# Side-chain swaps in a minibinder against an archaeal HIT domain protein

The target is a HIT domain-containing protein from a Nanoarchaeota archaeon.

Target sequence: MNDCIFCKIVKGEIPSPNKIYEDREVLGLLDIEPVNKGHVIVIPKKHSEDILHTDDELLKYTILVVKKLAKTIQKAVKASGVNININNGKDAGQVIFHPHIHIIPRFANDDLKLWKGKRYNEGEMEELTDKIKTCTLTT

Starting binder sequence: GREQRRRDREEAYEKARELAALLADFLARKKRMSKKERKRVREELRRQLDGFEEAIEEVRKHPGEPNLVQEGGLLASYVLLVIEADAAQ

Predicted starting complex, target first:
Amino acid sequence: MNDCIFCKIVKGEIPSPNKIYEDREVLGLLDIEPVNKGHVIVIPKKHSEDILHTDDELLKYTILVVKKLAKTIQKAVKASGVNININNGKDAGQVIFHPHIHIIPRFANDDLKLWKGKRYNEGEMEELTDKIKTCTLTT
Amino acid sequence: GREQRRRDREEAYEKARELAALLADFLARKKRMSKKERKRVREELRRQLDGFEEAIEEVRKHPGEPNLVQEGGLLASYVLLVIEADAAQ
């Protein structure tokens, strides 16, 4: 019933020779097919669907671990920058439904492609700004 | 166009779900399987892994999908890791 690969890694049912960090709450794994050298995923051990459903105190702790690991990794691989990204939901590309945060070292001329931006139609940005403010403030 | 992108995404997710389920079943039962039985299941895992990777390659052709390709790599790499670790037994 629970098909979560990351839960199985946390339980030791899947080997993790690529483990670079572990404490009671969080696991850090070197990505096996990295975007760039030193690509790591940081995984809170407690299962939920994604970061949006992660317990607040666990999320607070996890992001501090991410910060510390990102600095260590950047130094270790001599990266000039770091991307930290989270994909939440099927349409954002999430495939394993367990929270995980990517730490991706960046290098000059590494040729990674980014999304192409779009433009708002006239008045659309102002309207959306107001809509978001109204939804957020009316609970 | 957009309809093909949606179909390619859905195909990838269907295969991902099937692959994850087979991996989970394998891990739950492998200690009670014979060497021959584990080899047969590993071969099925490889076949499903190949099908999943083909689906991801179709998604990669669309310019707006780098996150799904990246996330698909996580699943694929752990399936391969399990296959190789079990074969080395």

All structures and outcomes below come from computational prediction, not measurement, and real binding may differ.

## The histidine site and the Val95 loop

The first variant is E71Q, in the binder's third helix. Glu71 hydrogen-bonds to the target's Asn87, His100 and His102 and lies against Gly93, Gln94 and Val95. Under E71Q, predicted binding to the target is worse. Gln71 still bonds to both histidines but loses Asn87 and Gln94. The two side chains are nearly the same size, which suggests that the site prefers a charged carboxylate, with both oxygens accepting hydrogen bonds, to a neutral amide. The starting design remains the current lead.

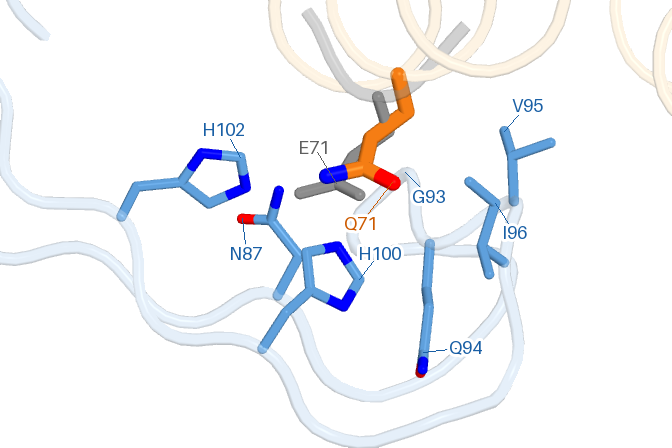
E71Q is shown with the old side chain in gray, the new one in orange and target residues, including Asn87, His100 and His102, in blue. Each close-up shows one of several predicted models, with close polar atoms joined by dashes; some don't hold up in repeat predictions, and the text doesn't count them.

The next swap, A20K, is in the first helix, where Ala20 only grazes the target's Asp3. After A20K, the modelled affinity for the target is higher. Lys20 reaches the backbone of the target's Val95 and forms a hydrogen bond. The gain probably comes from a long side chain with a donor at its tip, spanning a gap that alanine cannot. This variant becomes the current lead.

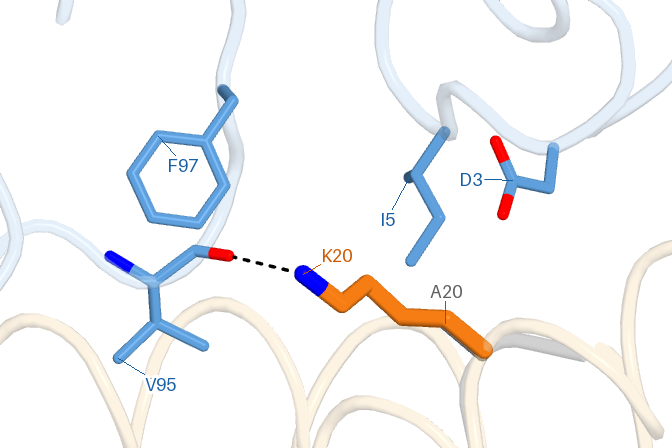
A20K is shown with the target's Asp3, Ile5, Val95 and Phe97.

## The face of the third helix and the first-helix lysine

One variant combines N67W, Q70H and Y78W, all in the third helix. Asn67 hydrogen-bonds to the target's Asn87 and touches Trp115, while Gln70 rests against His102. Tyr78 sits among the target's Ile5, Phe6, Ile9 and Ile32 and bonds to Asn18. Predicted affinity for this variant stays about the same. Trp67 spreads over a wider surface that includes Asn85, His102 and Ile104, His70 bonds to Asp31 and the Glu33 backbone, and Trp78 reaches Ile14 and Leu29. However, the hydrogen bonds from position 67 to Asn87 and from position 78 to Asn18 disappear. Gains and losses may cancel, though the individual effects cannot be separated. None of these swaps is kept.

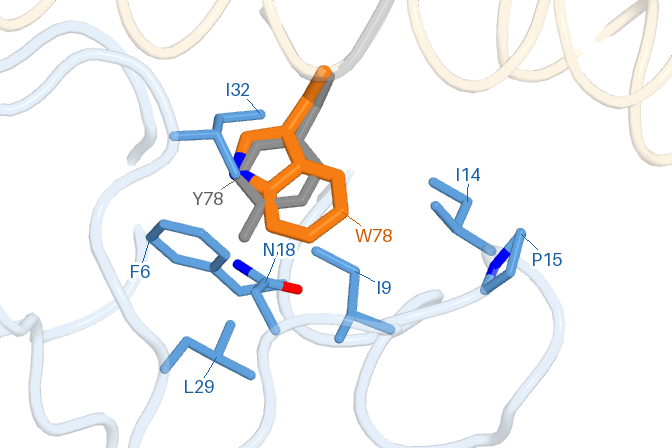
Y78W is shown with target residues including Phe6, Ile9, Ile14, Asn18, Leu29 and Ile32.

K20D replaces the lysine that bonds to the target's Val95 backbone. Under K20D, binding is predicted to be worse. Asp20 merely brushes the target's Ile5, and the binder's Ala24 loses contact with Asp3. Aspartate is short, cannot donate a hydrogen bond and brings a negative charge near Asp3. Together with the alanine result, this points to a need for reach and a donor, so Lys20 stays.

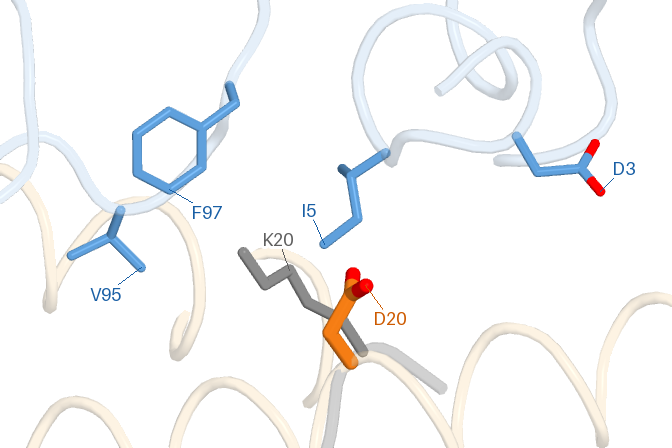
K20D is shown with the target's Asp3, Ile5, Val95 and Phe97.

## The hydrophobic patch around Phe6

Y78L changes only the tyrosine that contacts the target's Ile5, Phe6, Ile9, Ile32 and Asn18. After Y78L, the computed affinity is about the same. Leu78 retains Ile5, Phe6 and Ile9 but gives up Ile32 and the bond to Asn18. Neither the ring nor that bond appears essential, perhaps because leucine covers the nonpolar part of the patch well enough. The current lead keeps Tyr78.

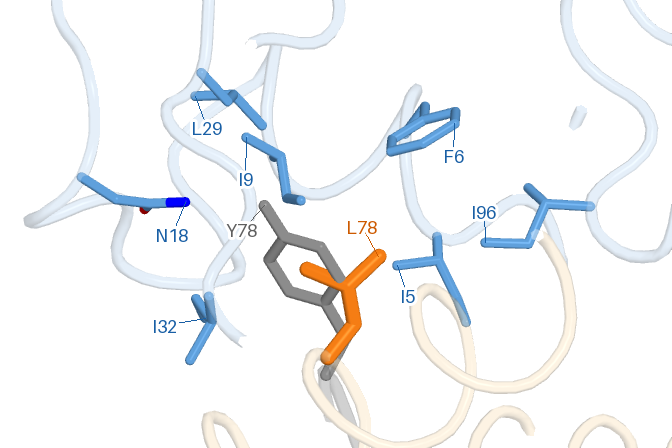
Y78L is shown with target residues including Ile5, Phe6, Ile9, Asn18 and Ile32.

L74I lies one helical turn away, where Leu74 touches the target's Ile41. Predicted affinity for the L74I variant goes up. Ile74 contacts the target's Phe6 and Ile96, and the binder's Gln70 regains an earlier contact with His39. Leucine and isoleucine have the same size and similar hydrophobicity, so shape is the likely cause: branching closer to the backbone seems to fit this recess better. The swap joins the current lead.

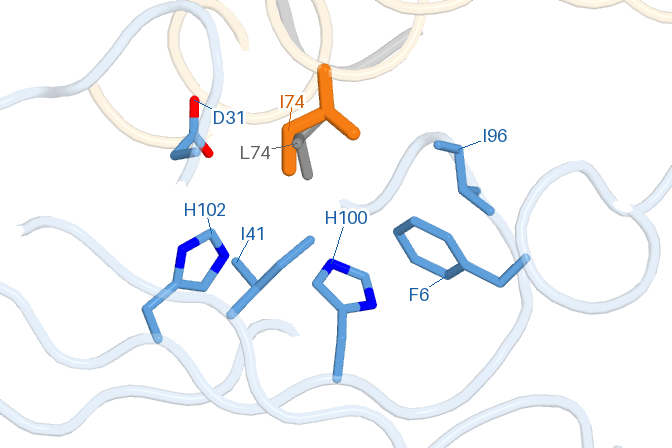
L74I is shown with target residues including Phe6, Ile41 and Ile96.

## The two ends of the third helix and its middle

P66E is at the start of the third helix, where Pro66 makes only glancing contact with the target's Lys113 and Trp115. Under P66E, modelled binding is better. Glu66 has no stable contact with the target. Elsewhere, the binder's Leu75 picks up Ile96, and its Asn67 leaves Trp115. These contacts do not explain the gain. Glutamate is often favorable at the amino end of a helix, so an indirect effect is possible. The swap is carried forward.

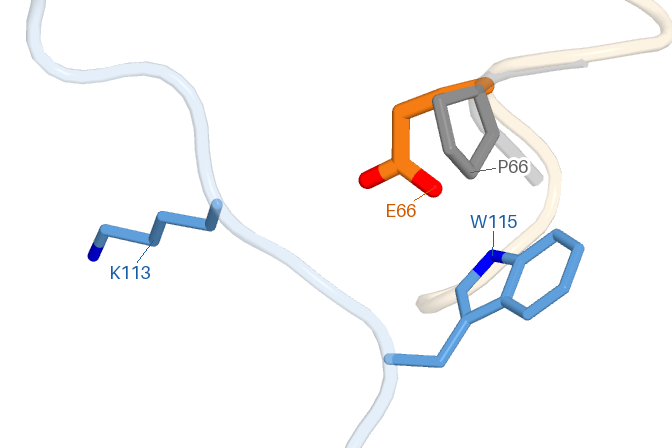
P66E is shown with the target's Lys113 and Trp115.

The next variant carries G64D, L75T and V82E. Gly64, in the loop before the third helix, has no lasting target contact. Leu75 nestles against the target's Ile5, Val95 and Ile96, and Val82 meets Ile14. After these swaps, the predicted affinity is lower. Asp64 also stays clear of the target, Thr75 retains only Val95, and Glu82 just skims Glu13, Ile14 and Pro15. The binder's Ile74 also loses Ile96. Putting polar groups at two hydrophobic contacts is a plausible cause, as is bringing a negative charge near Glu13, but no single swap can be blamed. The current lead is unchanged.

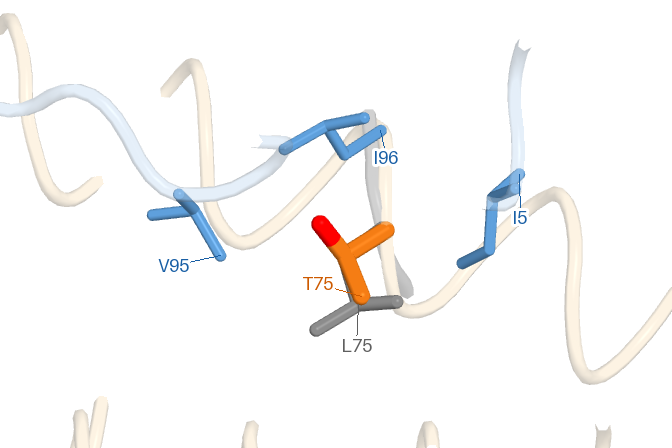
L75T is shown with the target's Ile5, Val95 and Ile96.

## The proline rim and the Lys90 region

L81I falls late in the third helix, where Leu81 lies across the target's Pro15 and Pro17. Predicted affinity for the L81I variant stays about the same. Ile81 holds Pro15 and loses Pro17. Unlike position 74, this site appears indifferent to where the side chain branches. The swap is not adopted.

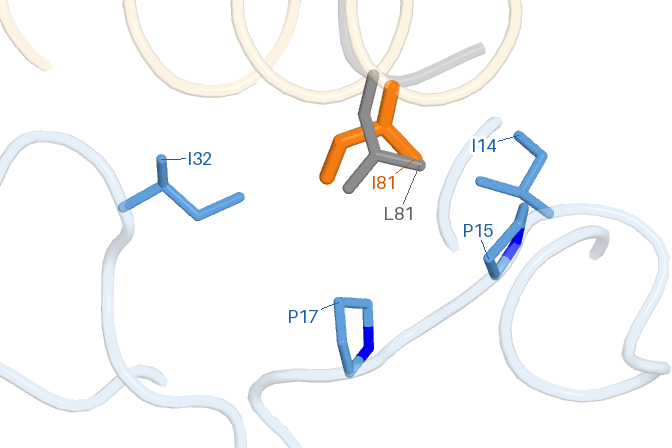
L81I is shown with the target's Ile14, Pro15, Pro17 and Ile32.

Y13F removes a hydroxyl from the first helix. Tyr13 hydrogen-bonds to the backbone of the target's Lys90 and Gln94, and also leans on those residues and Val95. Under Y13F, computed binding is essentially unaffected. Phe13 loses the hydrogen bonds and the Gln94 contact but stays against Lys90 and Val95. The hydroxyl seems to add little, possibly because its bonds only replace ones that water would make. Tyr13 is retained.

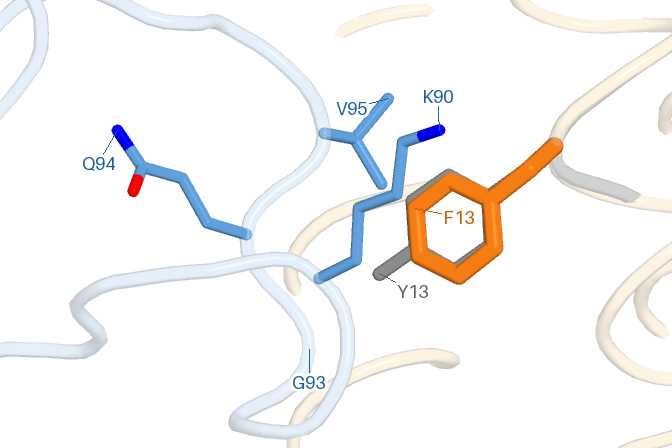
Y13F is shown with the target's Lys90, Gly93, Gln94 and Val95.

L81N puts a small polar residue in place of the leucine that covers the target's Pro15 and Pro17. After L81N, the expected affinity is about the same. Asn81 leaves both prolines and makes only faint contact with Ile32. Elsewhere, the binder's Asn67, Gln70 and Glu71 gain hydrogen bonds to the target backbone, while Leu23, Glu71 and Leu75 lose some packing. These shifts may offset one another, but the two results at position 81 suggest that the proline contacts contribute little. The current lead keeps Leu81.

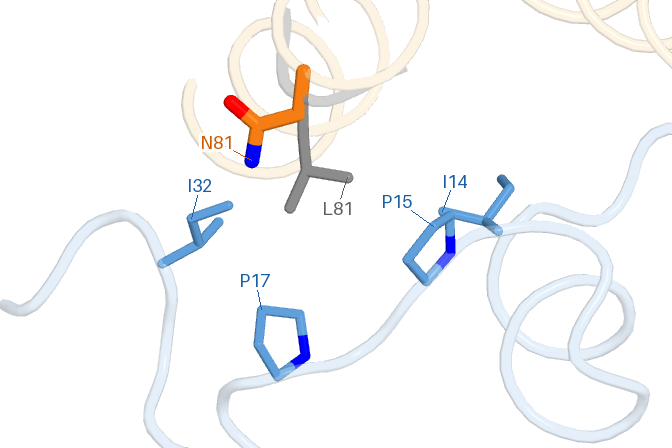
L81N is shown with the target's Ile14, Pro15, Pro17 and Ile32.

## The Ile5 surface and the histidine site

Another variant combines L23V, Q70T and Y78H. Leu23, in the first helix, touches the target's Ile5, and Gln70 now sits only loosely beside Asp31, Val35, His39 and His102. Tyr78 contacts Ile5, Ile9 and Ile32 and bonds to Asn18. Predicted affinity for this variant goes up. Val23 keeps Ile5, Thr70 settles against Val35, and His78 retains Ile9 and the Asn18 bond. The binder's Leu81 shifts from Pro15 to Ile32. All three new side chains are smaller, which might let the helices seat more comfortably, but the credit cannot be divided among them. All three enter the current lead.

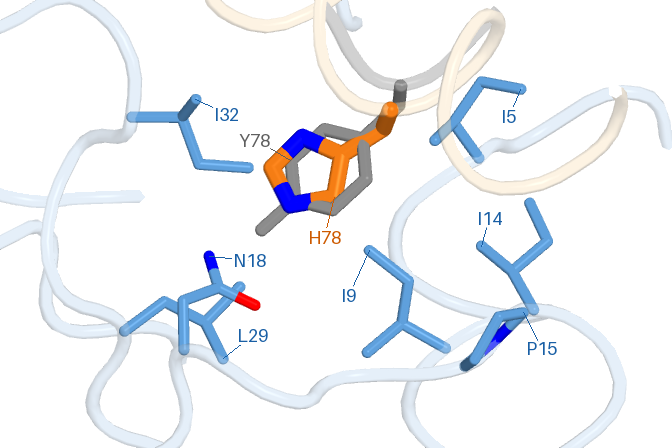
Y78H is shown with target residues including Ile5, Ile9, Asn18 and Ile32.

Y13F, E71A and L75V are then made together. Tyr13 bonds to the backbone of the target's Lys90 and Gln94, Glu71 bonds to Asn87, His100 and His102, and Leu75 covers Ile5, Val95 and Ile96. Under these swaps, predicted binding is far worse. The binder can no longer be placed reliably on the target, so no new contacts can be described. Y13F alone made little difference earlier, which directs suspicion toward the lost carboxylate at position 71, the shorter side chain at 75, or both. The variant is dropped.

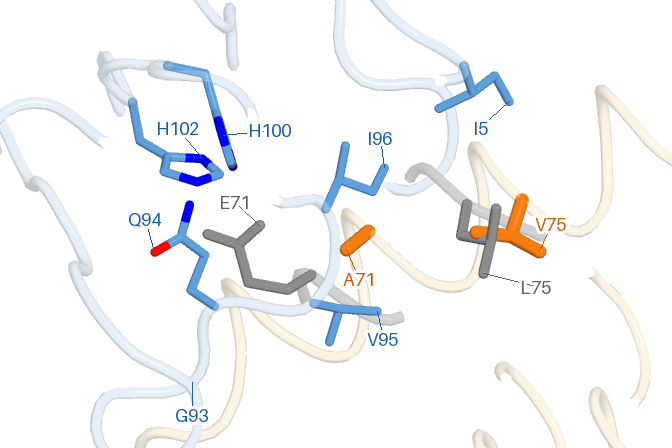
E71A and L75V are shown with target residues including Ile5, Val95, Ile96, His100 and His102.

E71L alters only the glutamate that links the target's Asn87, His100 and His102. After E71L, the modelled affinity is far lower, and the bound arrangement is again too uncertain to interpret. Leucine offers comparable bulk but cannot satisfy these polar partners. The series suggests that this site anchors the interface: glutamine keeps part of the hydrogen bonding and does worse, while leucine can keep none and does far worse. Glu71 stays.

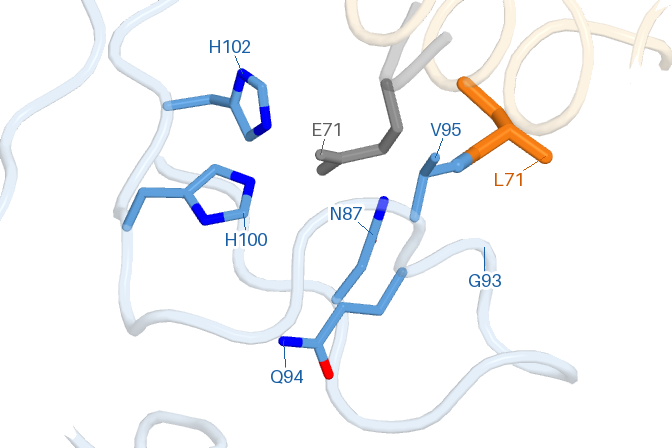
E71L is shown with target residues including Asn87, Val95, His100 and His102.

## The Glu33 edge and the Lys90 region

G73R adds a long, positive side chain to the third helix, where Gly73 hardly reaches the target's Glu33. Predicted affinity for the G73R variant stays about the same. Arg73 lies along Glu33 and forms a salt bridge with it, while the binder's Ser77 loses its contact with that residue. The new ion pair may barely repay the cost of shedding water and immobilizing a flexible side chain. The swap is not kept.

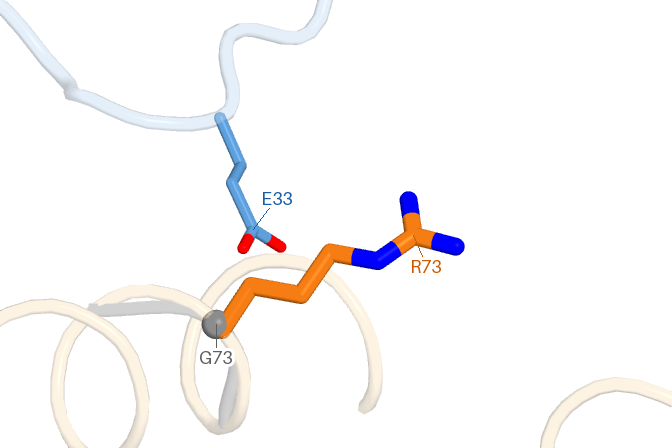
G73R is shown with the target's Glu33.

Y13F is also made alone in the current lead, where Tyr13 still bonds to the backbone of the target's Lys90 and Gln94. Under Y13F, binding is again predicted to be largely unaffected. Phe13 keeps its contacts with Lys90 and Val95. This supports the inference that the hydroxyl is dispensable and that the swaps at 71 and 75 drove the large loss in the combined variant. Tyr13 remains.

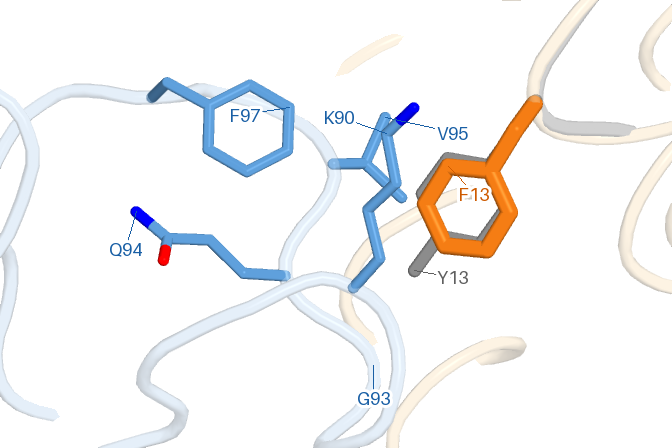
Y13F is shown with the target's Lys90, Gly93, Gln94, Val95 and Phe97.

## The final design and the target's preferences

The best design carries A20K, L23V, P66E, Q70T, L74I and Y78H. Its predicted binding is far better than that of the starting design, and its interface is modelled with confidence.

Final binder sequence: GREQRRRDREEAYEKARELKALVADFLARKKRMSKKERKRVREELRRQLDGFEEAIEEVRKHPGEENLVTEGGILASHVLLVIEADAAQ

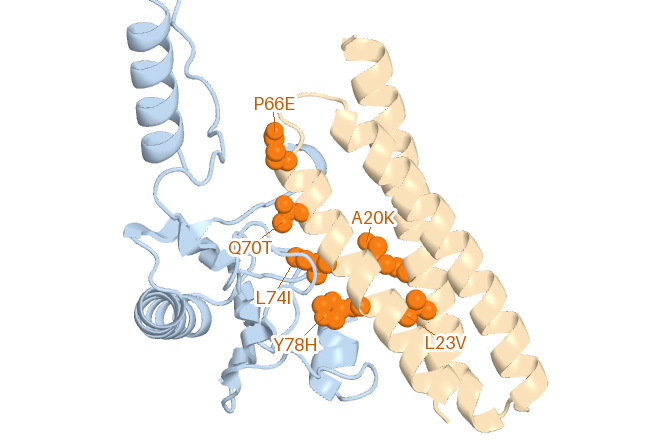
The final complex is shown with the target in pale blue, the binder in pale orange and the side chains that differ from the start as orange spheres.

The predictions favor, above all, a glutamate at binder position 71, facing the target's Asn87, His100 and His102. They also favor a lysine at 20 that reaches the Val95 backbone, and an isoleucine at 74 against Phe6, Ile41 and Ile96. Leucine at 75, covering Ile5, Val95 and Ile96, appears worth keeping, although it is only ever changed alongside other residues. Glu66 is favored for reasons the contacts leave open, and Val23, Thr70 and His78 are supported only as a set.

Other positions look more tolerant. Position 13 accepts tyrosine or phenylalanine, 78 accepts leucine in place of tyrosine, and 81 accepts leucine, isoleucine or asparagine. Neither the combination of bulky rings at 67, 70 and 78 nor a salt bridge to the target's Glu33 brings a predicted benefit. The predictions argue against a neutral or, especially, a nonpolar residue at 71, against a short acidic residue at 20, and more tentatively against polar residues at the hydrophobic contacts made by 75 and 82.